Biochemist: The target is a bacterial bifunctional deaminase-reductase C-terminal domain-containing protein, possibly just one domain of it.

Target sequence: MGKVVSALSMSLDGFVADEHDGVAELIGWYQNGDVEITSADPRWTFHVTEASAVFLRAALAGVGALICGRRLFDLTNGWNGRHPAGCSIFVVSHSLPTGWPRDDVPVTFYPDAMAALDAAQAEAGDKTVAVSTPTITRQYLDAGLLDELTVSLVPVLLGEGTRFFGSLTVAPIRLTGPEVIEGRGVTHLTYRVLR

Starting minibinder: MEEFREKVRAVLRLAQDDPEGSLNLRERQLREIISEVLGGPPDQVVMMPVVFAWLAKVPPGNEEGLEEAVDEIVEIVREELEEMEAAAQ

The predicted pose of the binder on its target:
Amino acid sequence: MGKVVSALSMSLDGFVADEHDGVAELIGWYQNGDVEITSADPRWTFHVTEASAVFLRAALAGVGALICGRRLFDLTNGWNGRHPAGCSIFVVSHSLPTGWPRDDVPVTFYPDAMAALDAAQAEAGDKTVAVSTPTITRQYLDAGLLDELTVSLVPVLLGEGTRFFGSLTVAPIRLTGPEVIEGRGVTHLTYRVLR
Amino acid sequence: MEEFREKVRAVLRLAQDDPEGSLNLRERQLREIISEVLGGPPDQVVMMPVVFAWLAKVPPGNEEGLEEAVDEIVEIVREELEEMEAAAQ
Repeated sequence: MGKVVSALSMSLDGFVADEHDGVAELIGWYQNGDVEITSADPRWTFHVTEASAVFLRAALAGVGALICGRRLFDLTNGWNGRHPAGCSIFVVSHSLPTGWPRDDVPVTFYPDAMAALDAAQAEAGDKTVAVSTPTITRQYLDAGLLDELTVSLVPVLLGEGTRFFGSLTVAPIRLTGPEVIEGRGVTHLTYRVLR
Repeated sequence: MEEFREKVRAVLRLAQDDPEGSLNLRERQLREIISEVLGGPPDQVVMMPVVFAWLAKVPPGNEEGLEEAVDEIVEIVREELEEMEAAAQ
């Protein structure tokens, strides 16, 4: 059974988006180098430094399922079923969005994070299950179900916005690591979660 | 679409002329302009390539990069409009 991982770009002060869902301050590293990395959706082609390419290639190649929350689903319209990692998408939502589900689109809906994880792990097999939503990341951390945590740390202070880490019910949670990849305008920090 | 192109160019010019300014402000300005054309807020599937085109190609003083980013953003939005029209058929 593969790892359950969460990986997001984050400001030094802990935010993954500003209060208007803005991310431009956090994603410059995807486009500030000379190494082209194509994804499963050609509109999501990256130009990264050699260092960040090591990180990004590994991240994209290893993912067999993606879990996200309803808010990220709404902001992306489920990536129209074509996430850059090229995998099926498992959405945690208490209700089915208008116009969904859609035939031949690998996006499925689950009433809670545990149901989504069960389905995503069955789909991914030995591949990684990636979690793209802070609130679901926190639920898996609290349940002892998250194996790895990556922060692509950008040297910016956003002041307000969406926190990667909010209140945890089971704290402190200790980590080992990090493995460090130092890019341009970003440091990729990968921690393993201790249980 | 020509009015839209001019508005996009204006925002990218402001970003290019103020490299110390807020990138998230420029992202929000682009989102508002695109929302007007699409008749509603764009999905992040639209906005991420828009931000990528801008960030990849518009360092200070690069006029060719600015126009390339404008062209790319206009094409992204044009393709989205065509998809929306096809879905309405």

Structural biologist: Every structure and outcome here is a computational prediction, not an experimental measurement.

Biochemist: The first design is P49V, in the binder's third helix. What happens?

Structural biologist: It is expected to hurt. Proline rests against the target's R43, whereas valine meets its T76 as the binder shifts position. Some contacts form elsewhere, but binder L23 loses its hold on the target's A24 and E25. The parent sequence stays.

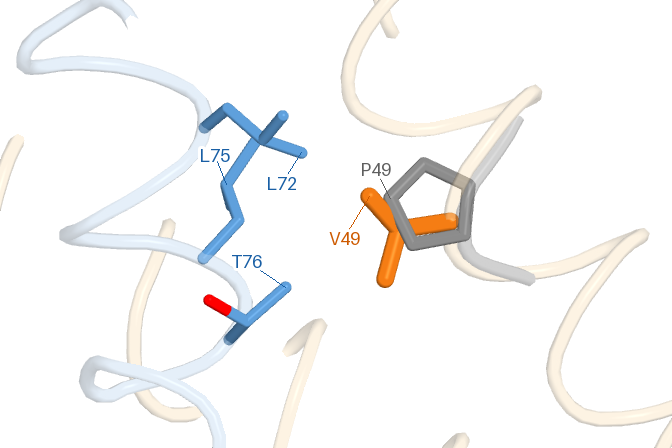
P49V near target L72, L75 and T76, with the old binder overlaid on the new pose, the old side chain gray, the new one orange and target residues blue. Each close-up shows one of several predicted models, with close polar atoms joined by dashes; the text goes by what most predictions agree on, which may be fewer bonds.

Biochemist: What about E27Y, in the second helix?

Structural biologist: That is expected to hurt badly, and it is dropped. Glutamate lies against the target's G22 and A24 and hydrogen-bonds to the backbone of V23 and A24. Tyrosine only grazes this stretch, probably because its ring cannot replace a carboxylate accepting bonds from backbone NH groups.

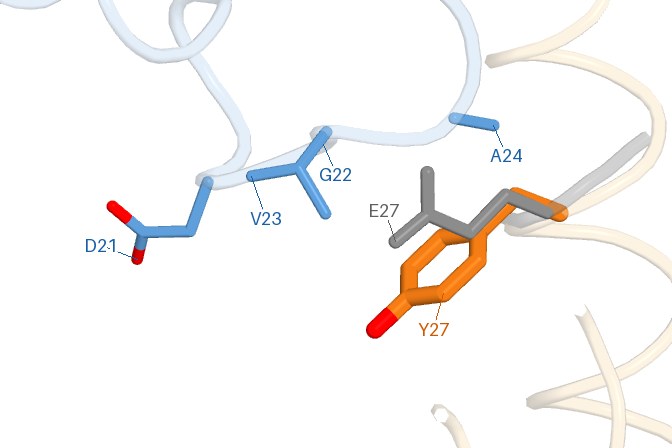
E27Y beside target D21, G22, V23 and A24.

Biochemist: And L23W with E27D, in the same helix?

Structural biologist: The pair is expected to hurt, so neither is kept. Tryptophan retains leucine's contacts with the target's A24 and E25. Aspartate, a carbon shorter than glutamate, loses the bonds to the target backbone. That makes it the likelier cause, though this design cannot separate them.

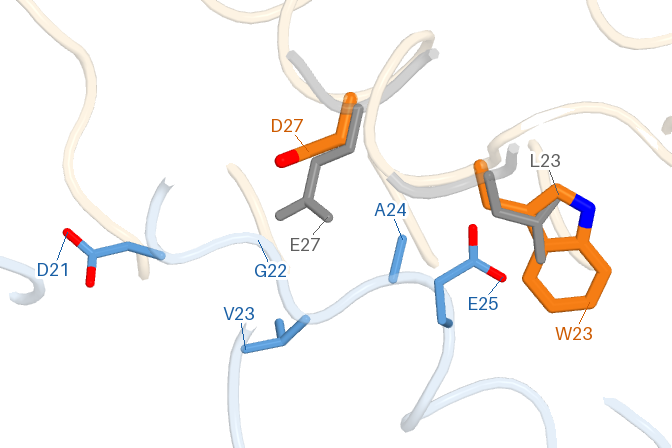
L23W and E27D with target residues D21 through E25.

Biochemist: How does E27S fare with D43N, in the loop before the third helix?

Structural biologist: Together they are expected to hurt, and both are set aside. Asparagine adds a hydrogen bond to the backbone of target T76, but serine only brushes target A24, apparently too short to make glutamate's bonds.

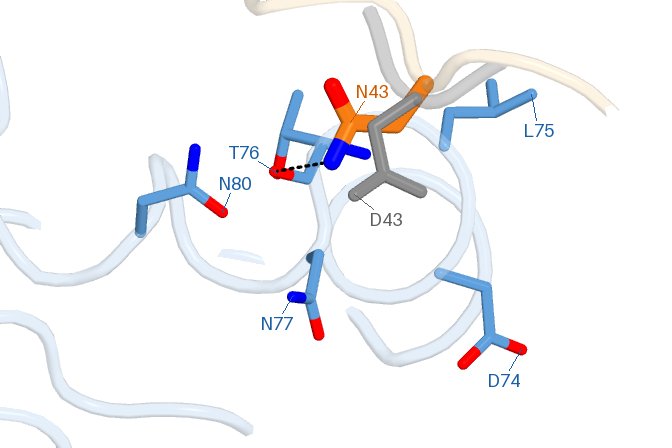
D43N near target L75, T76 and N77.

Biochemist: What do Q44M and A56G do in the third helix?

Structural biologist: They are expected to help, and both enter the parent sequence. Methionine keeps glutamine's backbone hydrogen bond to target L75 and its contacts with L75 and T76, while also reaching L72. A flexible nonpolar chain plausibly suits those leucines. Glycine gives up alanine's contact with target Q31, and neither substitution is tested alone.

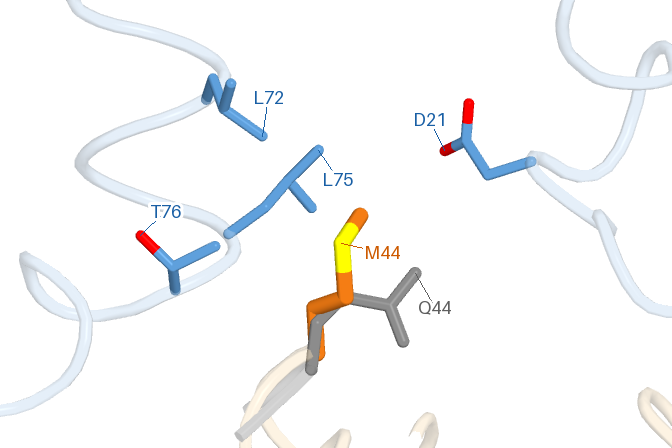
Q44M with target L72, L75 and T76.

Biochemist: Next is F52V in the third helix, with E83Q in the fourth.

Structural biologist: This design is expected to hurt and goes no further. Phenylalanine nestles among the target's I27, Y30, Q31, W44 and F46, while valine reaches only Q31, presumably leaving that largely aromatic pocket unfilled. Binder position 83 merely skims the target with either residue.

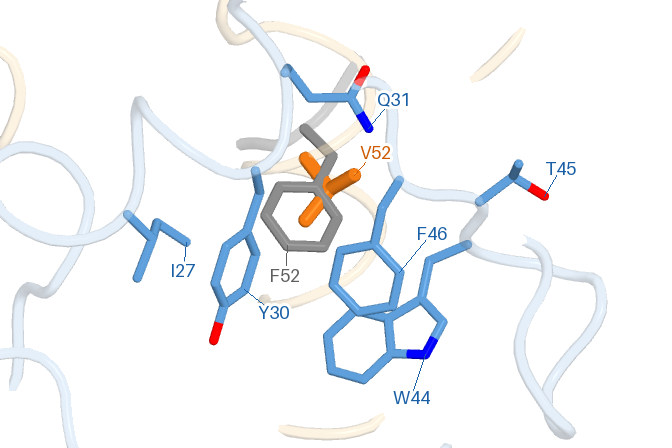
F52V among target I27, Y30, Q31, W44 and F46.

Biochemist: What does P49L do?

Structural biologist: It is expected to help, and the parent sequence takes it up. Proline by now leans on the target's W44; leucine covers both W44 and R43, and binder V45 also gains contact with W44. Leucine's reach may let it lie along the indole and the arginine's hydrocarbon stem, which the shorter valine does not do.

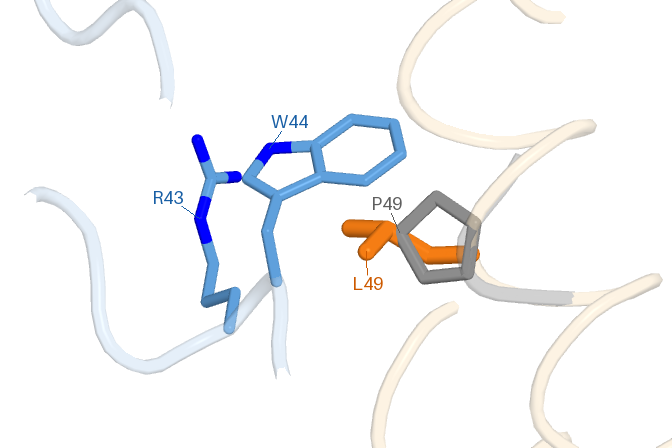
P49L beside target R43 and W44.

Biochemist: And L23R?

Structural biologist: Little change is expected, so leucine stays. Arginine makes the same contacts with target A24 and E25, including the hydrogen bond to E25 from the binder's backbone, which needs no particular side chain. No salt bridge appears despite the opposite charges.

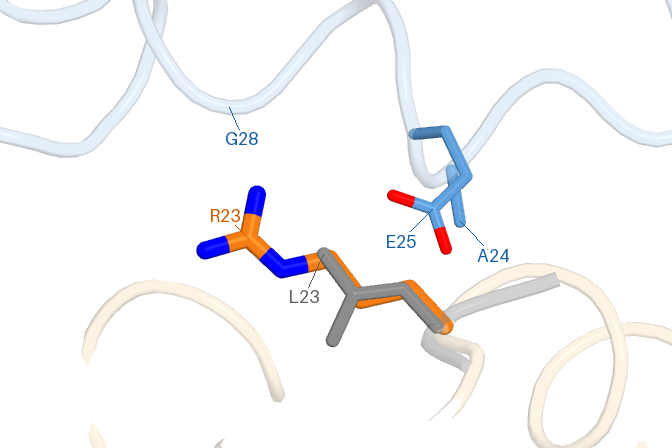
L23R near target A24, E25 and G28.

Biochemist: What about D43N with P59R, in the loops flanking the third helix?

Structural biologist: These are expected to help, and both are carried forward. Proline has no lasting contact with the target, whereas the long arginine donates a hydrogen bond to the backbone of target Q31. Asparagine, like aspartate, only grazes target L75 and T76. The new bond is a plausible explanation, but the credit belongs to the pair.

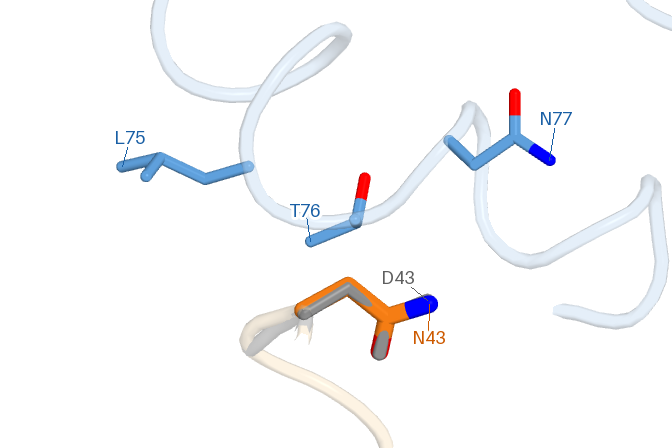
D43N beside target L75, T76 and N77.

Biochemist: How does L23I compare?

Structural biologist: It is expected to hurt, and leucine remains. Isoleucine preserves the contacts with target A24 and E25, but neighboring binder N24 loses its hydrogen bonds to the backbone of target G22 and A24. Branching close to the main chain may nudge this part of the helix.

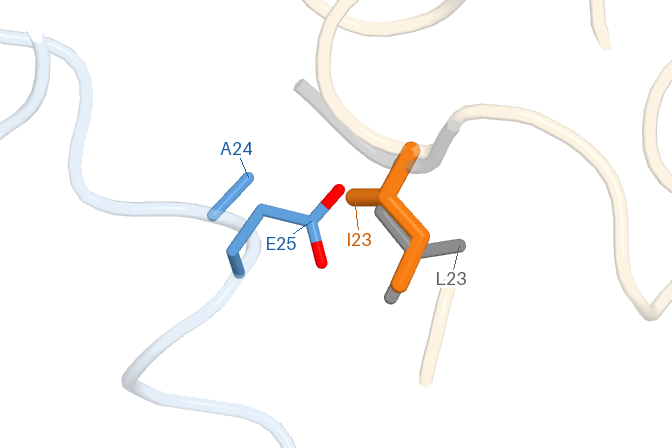
L23I with target A24 and E25.

Biochemist: What happens with R31E, further along the second helix?

Structural biologist: No real difference is expected, and it is not adopted. Arginine only brushes the target's H20, D21 and G22, and glutamate makes no persistent contact. The position seems too peripheral for charge reversal to matter.

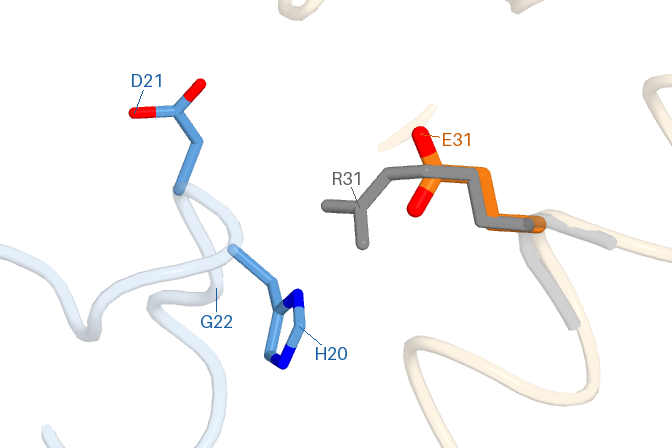
R31E near target H20, D21 and G22.

Biochemist: And L49F together with F52I?

Structural biologist: The combination is expected to hurt, leaving the parent sequence as it is. Phenylalanine at 49 meets target R43 and W44 just as leucine does. Isoleucine at 52 keeps target Q31 and W44 but loses I27, Y30 and F46, so the new ring at 49 does not seem to make up for the missing one.

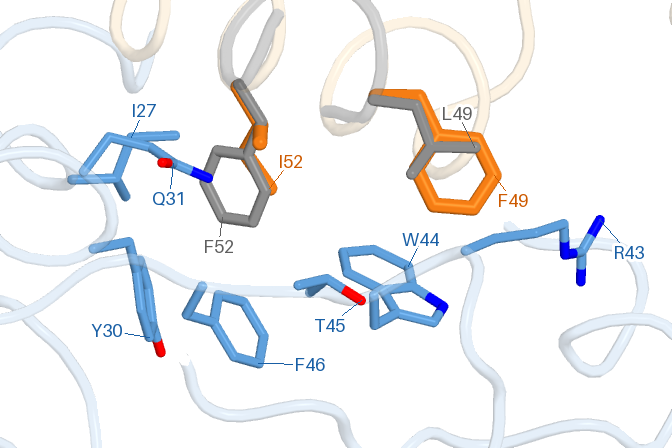
F52I and L49F with target I27, Y30, Q31, R43, W44 and F46.

Biochemist: What does E27D do alone?

Structural biologist: It is expected to hurt severely, so glutamate stays. Aspartate still touches target A24 but loses G22, V23 and the backbone hydrogen bonds. Binder N24 also lets go of the backbone of target G22 and A24. Since the charge is unchanged, reach appears to be essential.

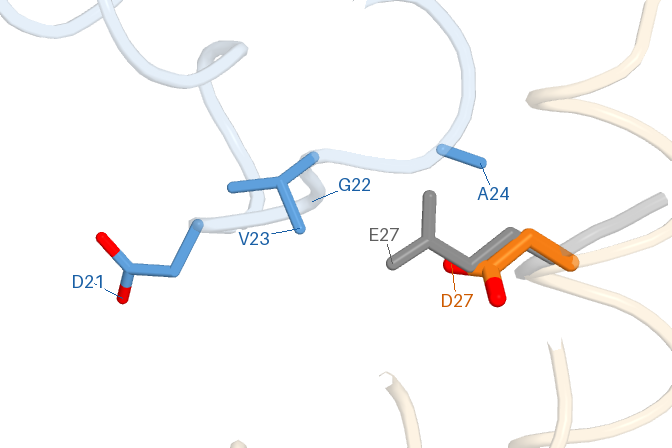
E27D beside target D21, G22, V23 and A24.

Biochemist: How about L23D with V51I, in the third helix?

Structural biologist: The expected effect is about neutral, and neither is kept. Aspartate retains leucine's contacts, though it puts a negative charge near target E25. Isoleucine sits against target A24 and I27, as valine does. Both may be harmless, or their effects may cancel.

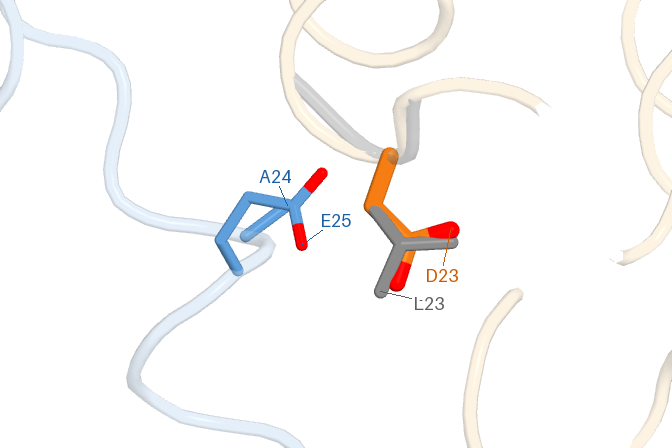
L23D with target A24 and E25.

Biochemist: And R31A?

Structural biologist: It is expected neither to help nor to hurt, and arginine remains. Alanine gives up the glancing contacts with target H20, D21 and G22, which again suggests they contribute little.

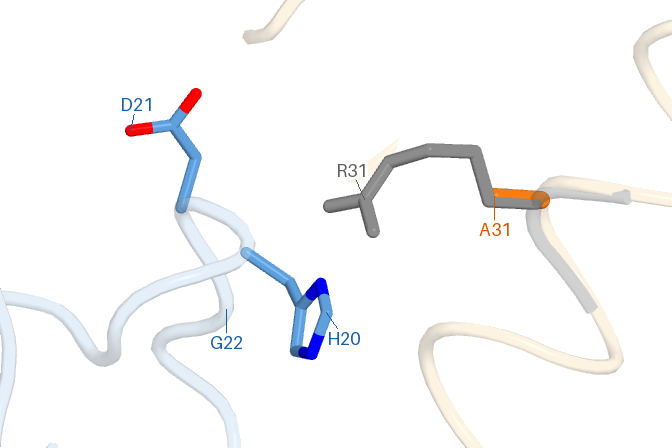
R31A near target H20, D21 and G22.

Biochemist: What about R28H, in the second helix, with F52V?

Structural biologist: They are expected to hurt and are not taken up. Histidine loses arginine's contact with target H20, while valine touches only Q31 and W44 of the target's pocket. Either loss could matter, though every design that shrinks F52 fares worse.

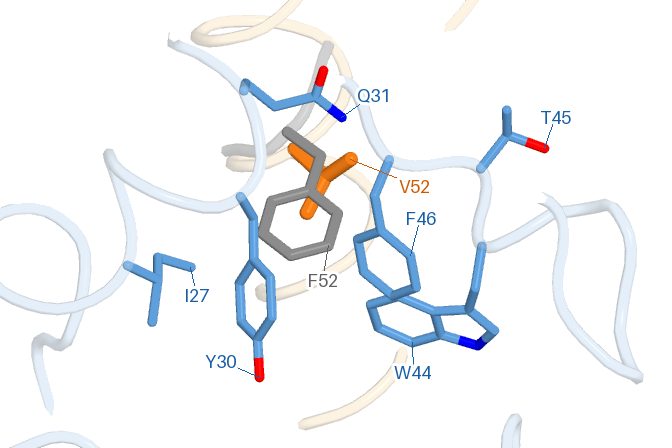
F52V with target I27, Y30, Q31, W44 and F46.

Biochemist: Which design is best overall?

Structural biologist: The one carrying D43N, Q44M, P49L, A56G and P59R. It is predicted to be far better than the start, with a confidently modelled interface.

Final sequence: MEEFREKVRAVLRLAQDDPEGSLNLRERQLREIISEVLGGPPNMVVMMLVVFAWLGKVRPGNEEGLEEAVDEIVEIVREELEEMEAAAQ

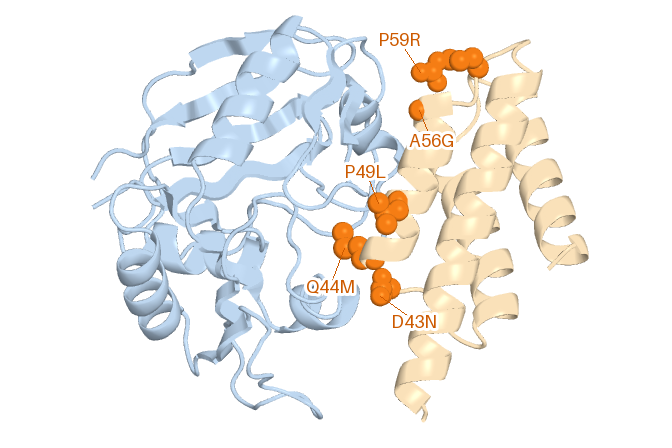
The final complex, with the target pale blue, the binder pale orange and side chains that differ from the start as orange spheres.

Biochemist: So what does this target want from a binder?

Structural biologist: The predictions favor polar anchoring alongside nonpolar packing. In the binder's second helix, E27 needs a carboxylate long enough to reach the backbone of target V23 and A24. Binder N24 bonds to target D18 and the nearby backbone, although it is never varied.

In the third helix, they favor a large aromatic residue at 52, filling the pocket of target I27, Y30, Q31, W44 and F46, and leucine at 49 against target R43 and W44. Methionine at 44, reaching target L72, and arginine at 59, bonding to the backbone of target Q31, also look useful, though each arrives with a second substitution. Binder position 31 is tolerant, and position 23 accepts arginine.

The predictions argue against shortening E27 or replacing it with tyrosine, against shrinking F52, and against the beta-branched choices of valine at 49 and isoleucine at 23.